# Side-chain swaps in a minibinder against mouse ephrin-A1

The starting design was a 63-residue minibinder with two helices and three strands. It sat against mouse ephrin-A1 mainly through its second and third strands.

Target sequence: ADRHIVFWNSSNPKFREEDYTVHVQLNDYLDIICPHYEDDSVADAAMERYTLYMVEHQEYVACQPQSKDQVRWNCNRPSAKHGPEKLSEKFQRFTPFILGKEFKEGHSYYYISKPIYHQESQCLKLKVTVNGKITHNPQAHVNPQEKRLQADDPEVQVLHSIGYS

Starting binder: MRERIFELLEQLAKTGKYRIVDQGEYISILYKDEEGGEVVFLTFPIDSKRGKEIVITKEMALQ

A model of the two together, with the target as the first chain:
């Protein structure tokens, strides 16, 4: 599996392209690298910070998420001592967990951002295309390897607490 | 309510499969993937449905 890297900041000239697109294969990884500043070289108020959302095509075109539930990551630690923080996605078709995001060959997925404190007039957005042909997978109706969670399983209880059944 | 959700998040972290990350207004749950390190399983807003009763601390962002 390959690992793809996107630096999420306004200085990245790829974001000036109309349709910045990364092509991945199933089971590849994407690391979206948050803005990071080593020390006091940039004033805190000027540091870029973003909330990242995974959205549908309509929100991607408009550069506007529909709700906070679309949040995927929060790039809000631009001075972290361990280096830049990152969102890591694995583009897997099936997951062992019922809430994991499943990605399909031949489909595209969209990320956009909103600045947290700083001003940003440019929409930073990314299209990720999972290569391959669109297929009807017979196992999509039932994944026999999917783990059946019990009512007292911590994953089930967290889901109930945040509004997922 | 707040203590219950954080108790559950702590139990989830104790399984050894997940890391809980406090992102301010959001909590992220990372899954320890066998091949690729930690990948995002779920990110959700900290909704203060009972917000006057809930305190969010950095200690809940388990390593």
């Amino acid at each position: 599996a390959d690992r793809h890297i996107v630096f999420w900041n306004s200085s990245n000239p790829k974001f000036r392209e109309e349709d910045y697109t990364v092509h991945v294969q199933l089971n590849d990884y994407l690391d979206i690298i948050c803005p990071h500043y080593e020390d006091d070289s940039v004033a805190d108020a000027a540091m870029e910070r973003y909330t990242l959302y995974m959205v549908e095509h309509q929100e991607y075109v408009a550069c506007q998420p529909q709700s906070k539930d679309q949040v995927r990551w929060n790039c809000n630690r631009p001075s972290a001592k361990h280096g830049p923080e990152k969102l890591s996605e694995k583009f897997q078709r099936f997951t062992p967990f019922i809430l994991g995001k499943e990605f399909k060959e031949g489909h595209s997925y969209y990320y956009i951002s909103k600045p947290i404190y700083h001003q940003e007039s440019q929409c930073l957005k990314l299209k990720v295309t999972v290569n391959g042909k669109i297929t009807h997978n017979p196992q999509a109706h039932v994944n026999p390897q999917e783990k059946r969670l019990q009512a007292d399983d911590p994953e089930v209880q967290v889901l109930h607490s945040i509004g997922y059944s | 309510m707040r203590e219950r959700i954080f108790e559950l998040l702590e139990q989830l972290a104790k399984t050894g499969k997940y890391r809980i990350v406090d992102q301010g207004e959001y909590i992220s749950i990372l899954y320890k993937d066998e091949e690729g390190g930690e990948v995002v399983f779920l990110t959700f807003p900290i909704d203060s449905k009972r917000g006057k009763e809930i305190v969010i601390t950095k200690e809940m962002a388990l390593q």

All structures and effects on binding here were computed predictions, not measurements. Residues belong to the binder unless marked as the target's.

On strand 3, V40 paired backbone to backbone with target S88, T43 hydrogen-bonded to the backbone of target R72, and F41 rested against target F97. On strand 2, S28 and L30 met target W73, while D33 formed a salt bridge with target K90. Each variant was made from the best design so far, called the parent.

## Y26W and K49Y

Carrying Y26W and K49Y, the design was predicted to be probably a weaker binder than the parent. On strand 2, W26 kept tyrosine's contacts with target T51, V71 and N74 and added a hydrogen bond to the backbone of target K68. In a loop, Y49 reached target S161 and I162. However, Q23 lost its hydrogen bond to target N74 and F41 left target F97, which may have outweighed the gains. Neither swap was kept.

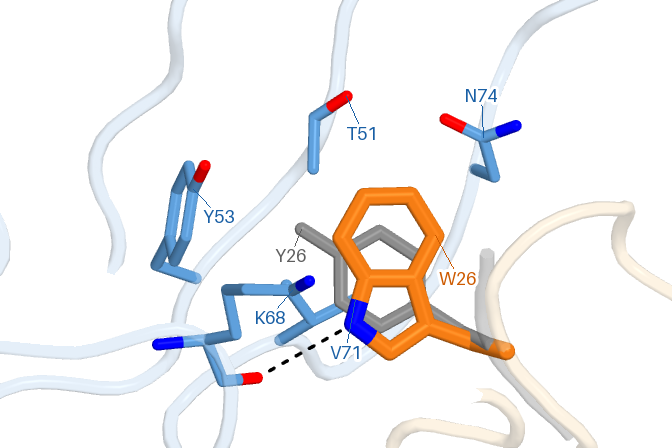
Y26W, with the old side chain gray, the new one orange, and target T51, Y53, K68, V71 and N74 blue. Each close-up shows one of several predicted models, with close polar atoms joined by dashes; the description keeps to bonds found in a majority of the models.

## G37E and M60Q

The G37E, M60Q variant's affinity was estimated to be higher than the parent's. Where glycine had offered no side chain, E37 on strand 3 formed a salt bridge with target R3 and lay against target Y29. Position 60, on helix 2, made no lasting contact either way. The binder shifted, bringing Y31 to target Q92 and E34 to target K90. Both swaps were carried forward, their separate contributions unknown.

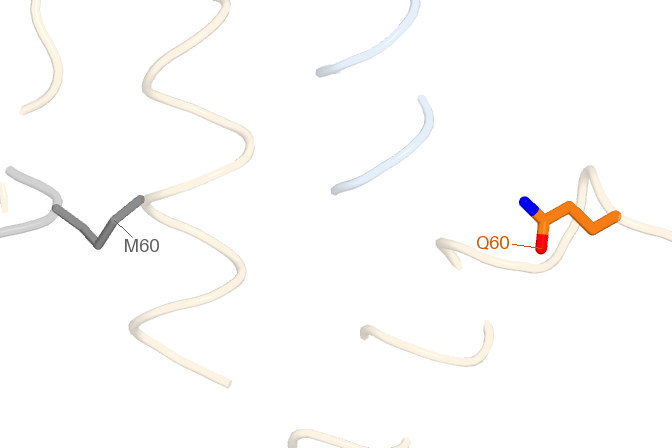
M60Q, with the old binder laid onto the new pose and no target residue near enough to draw.

## A61L

Bearing A61L, the binder was modelled to bind with about unchanged strength. Leucine reached from helix 2 to target F97, which alanine had not. The pose also shifted and E34 lost its salt bridge with target K90, perhaps offsetting the new hydrophobic contact. The parent stayed.

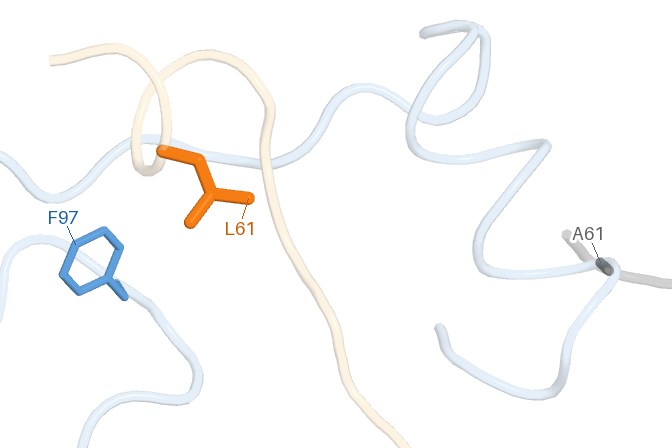
A61L beside target F97, with the old binder laid onto the new pose.

## E37D

Here E37D lowered predicted binding, and it was dropped. Aspartate retained the salt bridge with target R3 and even added a hydrogen bond to target Y29. Being one methylene shorter, it may have pulled the binder out of position: the pose shifted, parting Y31 from target Q92 and E34 from target K90.

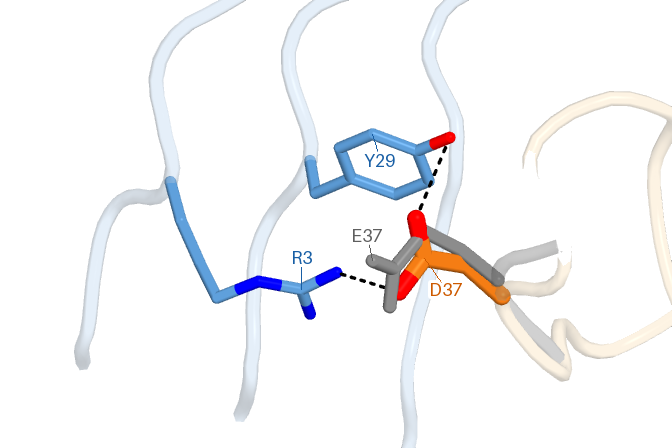
E37D beside target R3 and Y29.

## F44L

With F44L, computed affinity roughly held. This strand 3 position exchanged contact with target I162 for target Y164, both near the end of the target chain. Either hydrophobic side chain seemed adequate, and the parent kept F44.

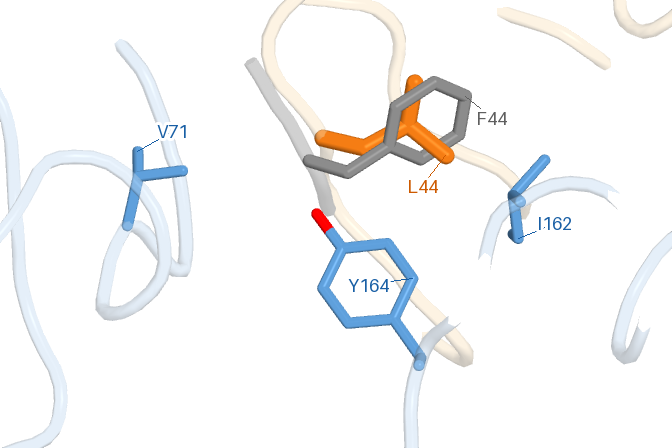
F44L with target V71, I162 and Y164.

## Q11E, R50L, V55I and A61L

The variant combining Q11E, R50L, V55I and A61L was predicted to be a stronger binder and became the parent. E11 on helix 1, L50 in a loop and I55 on helix 2 made no lasting target contact. L61 again met target F97, and the binder shifted so that Y31 lay against target P96. Since A61L alone had been neutral, the gain presumably needed at least one other swap, but the contacts did not reveal which.

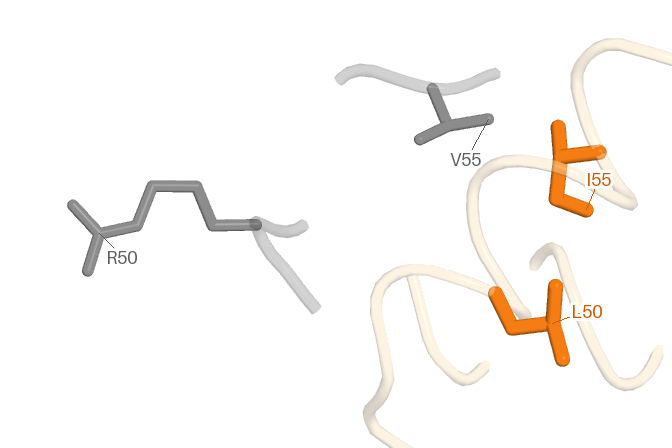
R50L and V55I, with the old binder laid onto the new pose and no target residue in range.

## S28V, D33F, V39W and D47Y

Carrying S28V, D33F, V39W and D47Y, the design was predicted to be a far weaker binder, and it was discarded. It could not be placed reliably on the target, so its contacts were unknown. In the parent, S28 had touched target W73, D47 had grazed target K68, and D33 and V39 had both met target Y29 and K90. Losing the charge of D33 while crowding two aromatic side chains into that patch was one plausible cause.

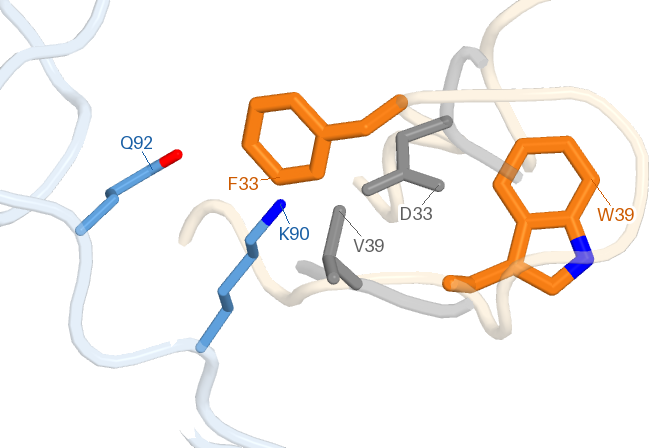
D33F and V39W with target K90 and Q92, the old binder laid onto the new pose.

## I27T

The I27T variant's affinity was estimated to exceed the parent's, and the swap was kept. Neither side chain at this strand 2 position made steady contact with the target. Elsewhere, E25 gained a salt bridge with target K68 and Y31 left target P96, so the benefit was presumably indirect.

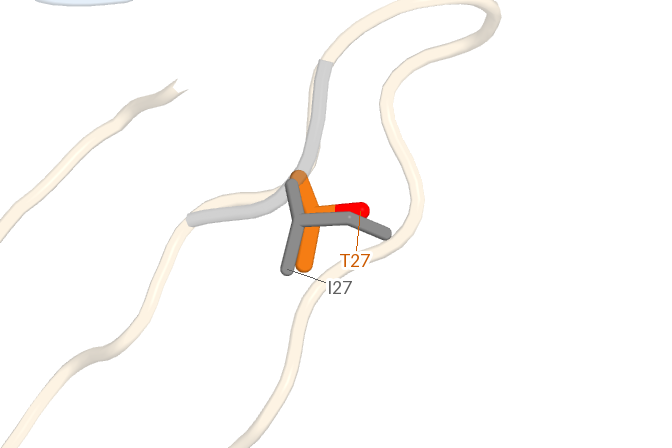
I27T, with no target residue near enough to draw.

## F41L and T43V

Bearing F41L and T43V, the binder was expected to bind far less strongly. L41 still touched target F97, but gave up target L99 and G100 and a backbone hydrogen bond to target R72. V43 fitted against target V71 and R72 as threonine had, but the hydrogen bond to the backbone of target R72 disappeared. Valine has threonine's shape without its hydroxyl, which could explain that loss. Either strand 3 swap might have done the damage, and both were dropped.

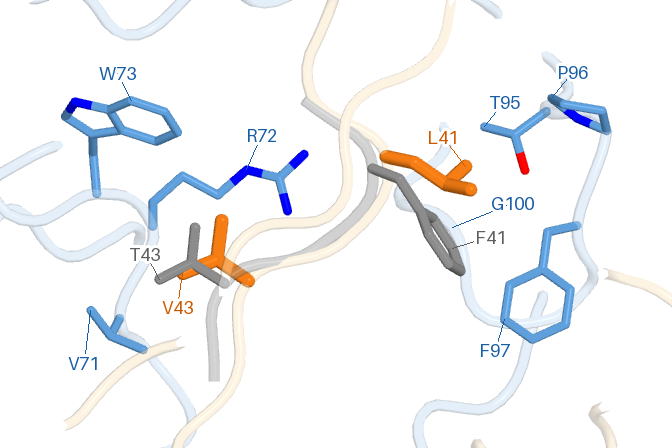
F41L and T43V among target V71, R72, W73, P96, F97 and G100.

## L30V

Here L30V kept predicted binding about steady. The smaller valine still reached target W73 from strand 2, suggesting that this ring did not require leucine's full length. The parent was retained.

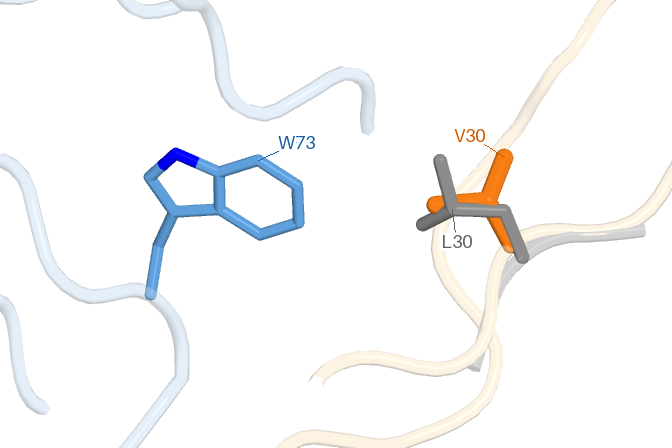
L30V beside target W73.

## V39Q and S48L

As a result of V39Q and S48L, computed affinity fell sharply, and neither was kept. On strand 3, Q39 stayed against target K90 but exchanged target Y29 for target S88 and E89. In the loop, L48 lost serine's faint contact with target D69, and elsewhere Y31 left target Q92 and F97. A compact hydrophobic residue may suit the ring of target Y29 better than a polar amide, though V39Q was not tested alone.

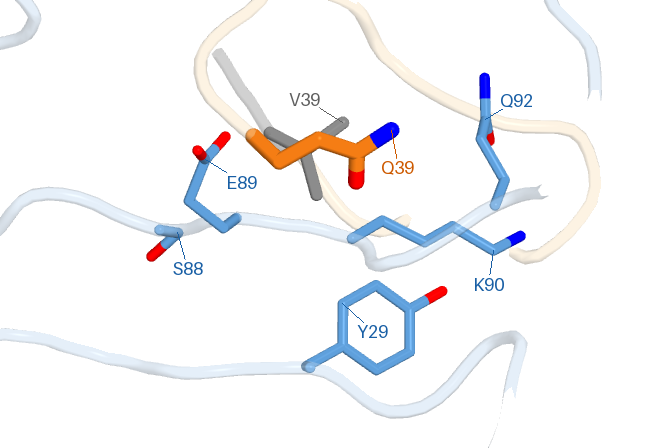
V39Q with target Y29, S88, E89, K90 and Q92.

## K49P

The K49P variant was predicted to differ little from the parent in binding. Lysine had only brushed target D69, so little was lost when proline made no contact. Its neighbours P45 and S48 engaged that target residue instead. The loop apparently tolerated proline's rigidity, but the swap was not adopted.

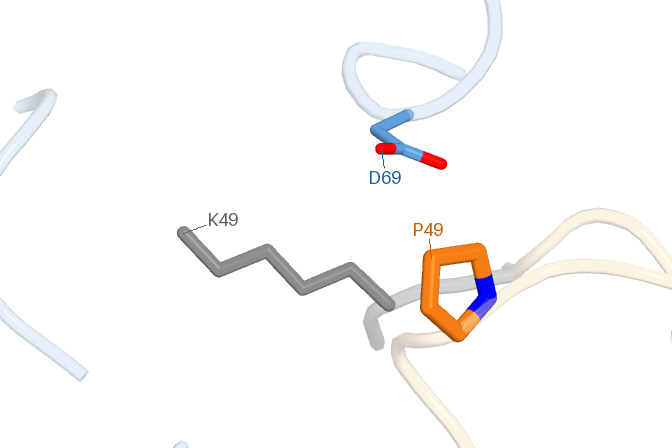
K49P near target D69.

## E37M

Carrying E37M, the design was expected to bind about as well as the parent, which stayed. Methionine gave up the salt bridge with target R3 but still lay against target Y29. Together with E37D, this suggested that side-chain length mattered more than charge at position 37.

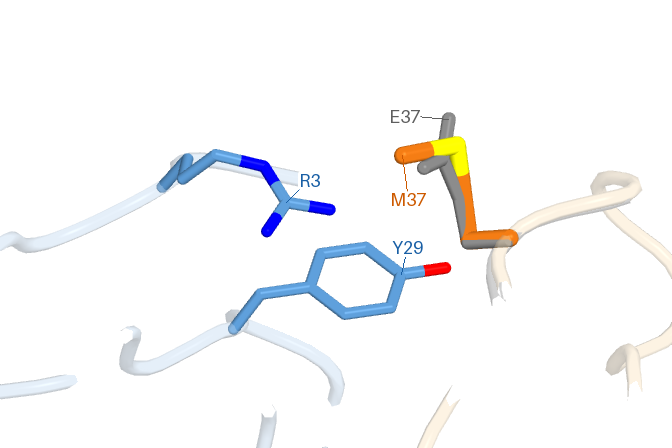
E37M beside target R3 and Y29.

## R2K, T27I, E37M and I56K

With R2K, T27I, E37M and I56K, affinity was estimated to be far lower than the parent's. M37 again kept only target Y29, while the other swapped positions had no steady target contact before or after. The pose shifted, separating E25 from target K68 and Y31 from target Q92 and F97. Reversing the earlier I27T may have contributed, as may placing a charge at a hydrophobic position on helix 2. The variant was discarded.

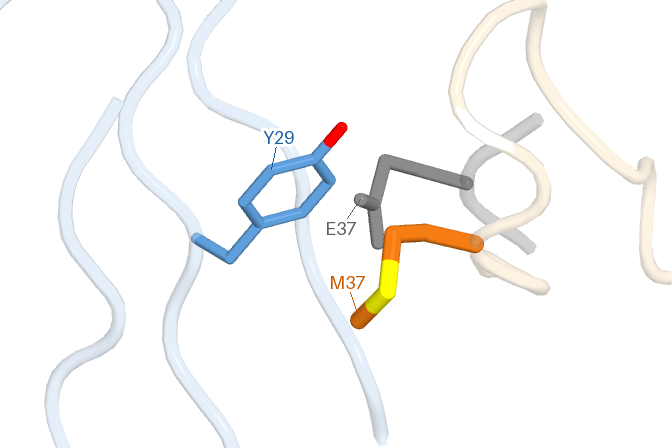
E37M beside target Y29, with the old binder laid onto the new pose.

## Y26L and Q60Y

Bearing Y26L and Q60Y, the binder was modelled to bind much less strongly. L26 retained target V71 and N74 but fell short of target T51. In this parent, Q60 had come to touch target F97 and I98 and to hydrogen-bond with the backbone of target P96 and I98, a role suited to its amide. Y60 made none of these contacts. Either loss could have mattered, and both swaps were dropped.

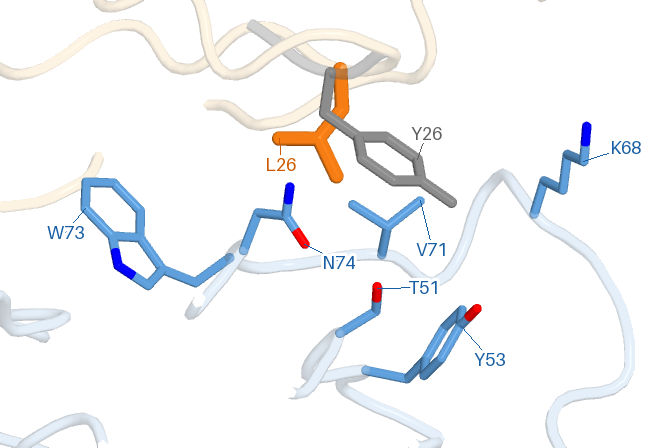
Y26L among target T51, Y53, K68, V71, W73 and N74.

## K58I

Here K58I raised predicted binding, giving a new parent. Neither residue at this helix 2 position steadily contacted the target. Elsewhere, P45 and S48 engaged target D69, and D47 formed a salt bridge with target K68, while Y18 and Y31 left target F97. Isoleucine may have altered how the helix and the preceding loop settled, but the contacts did not establish a cause.

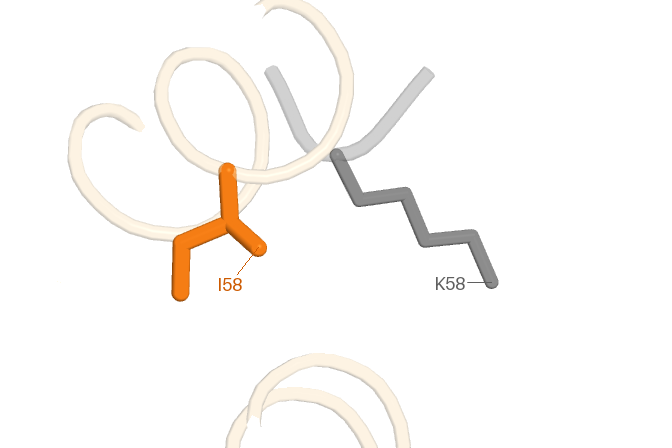
K58I, with no target residue near enough to draw.

## E35K

After E35K, computed affinity roughly held. This loop residue had only grazed target Y29, and lysine likewise brushed target A1 and Y29. Its peripheral position probably explained why reversing the charge mattered so little. The parent kept E35.

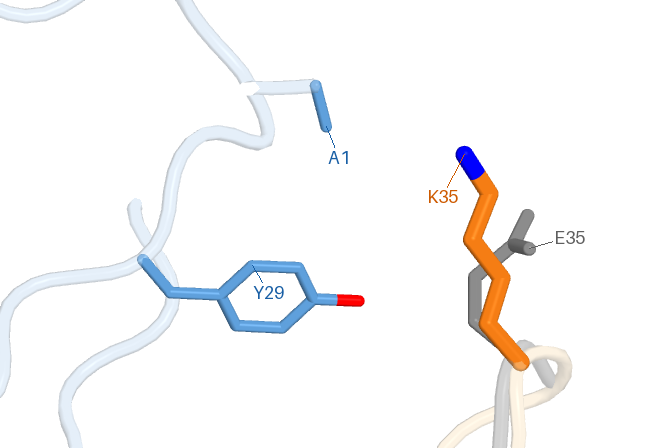
E35K near target A1 and Y29.

## The final design and what the target wants

The best design carried Q11E, I27T, G37E, R50L, V55I, K58I, M60Q and A61L. It was predicted to bind far better than the starting design, with a confidently modelled interface.

Final binder: MRERIFELLEELAKTGKYRIVDQGEYTSILYKDEEGEEVVFLTFPIDSKLGKEIIITIEQLLQ

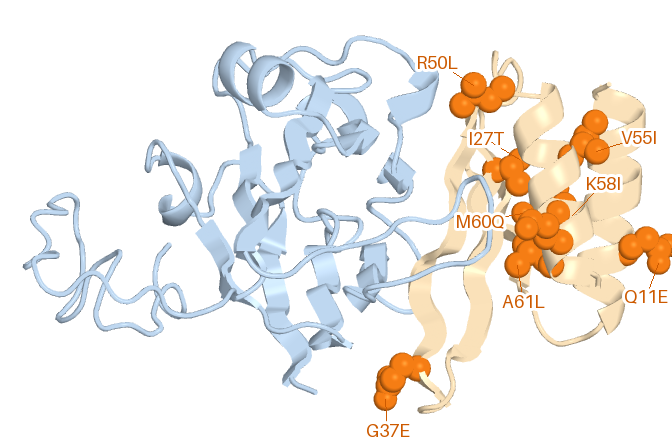
The final complex, with the target pale blue, the binder pale orange and the side chains that differ from the start as orange spheres.

The predictions favored an interface built on strand 3, with hydrogen bonds from V40 to target S88 and from F41 and T43 to target R72. The preferred side chains were compact and hydrophobic at 39, aromatic at 41 and hydroxyl-bearing at 43. On strand 2, they were tyrosine at 26 and an acid at 33, facing target K90. All of these preferences were inferred from combined swaps. Single swaps supported a long side chain at 37, against target Y29, and either leucine or valine at 30, against target W73.

In the favored design, helix 2 covered the target loop from P96 to L99, using hydrophobic I54, I56 and L61 for packing and polar T57 and Q60 for bonds to its backbone. Acidic E25 and D47 paired with target K68. Swaps without direct contact, I27T and K58I, also improved predicted binding.

The predictions disfavored shortening E37 to aspartate, along with combinations that put bulky aromatics at 33 and 39, made 39 polar, replaced Y26 or Q60, removed the hydrogen bonds to target R72, or joined T27I with I56K.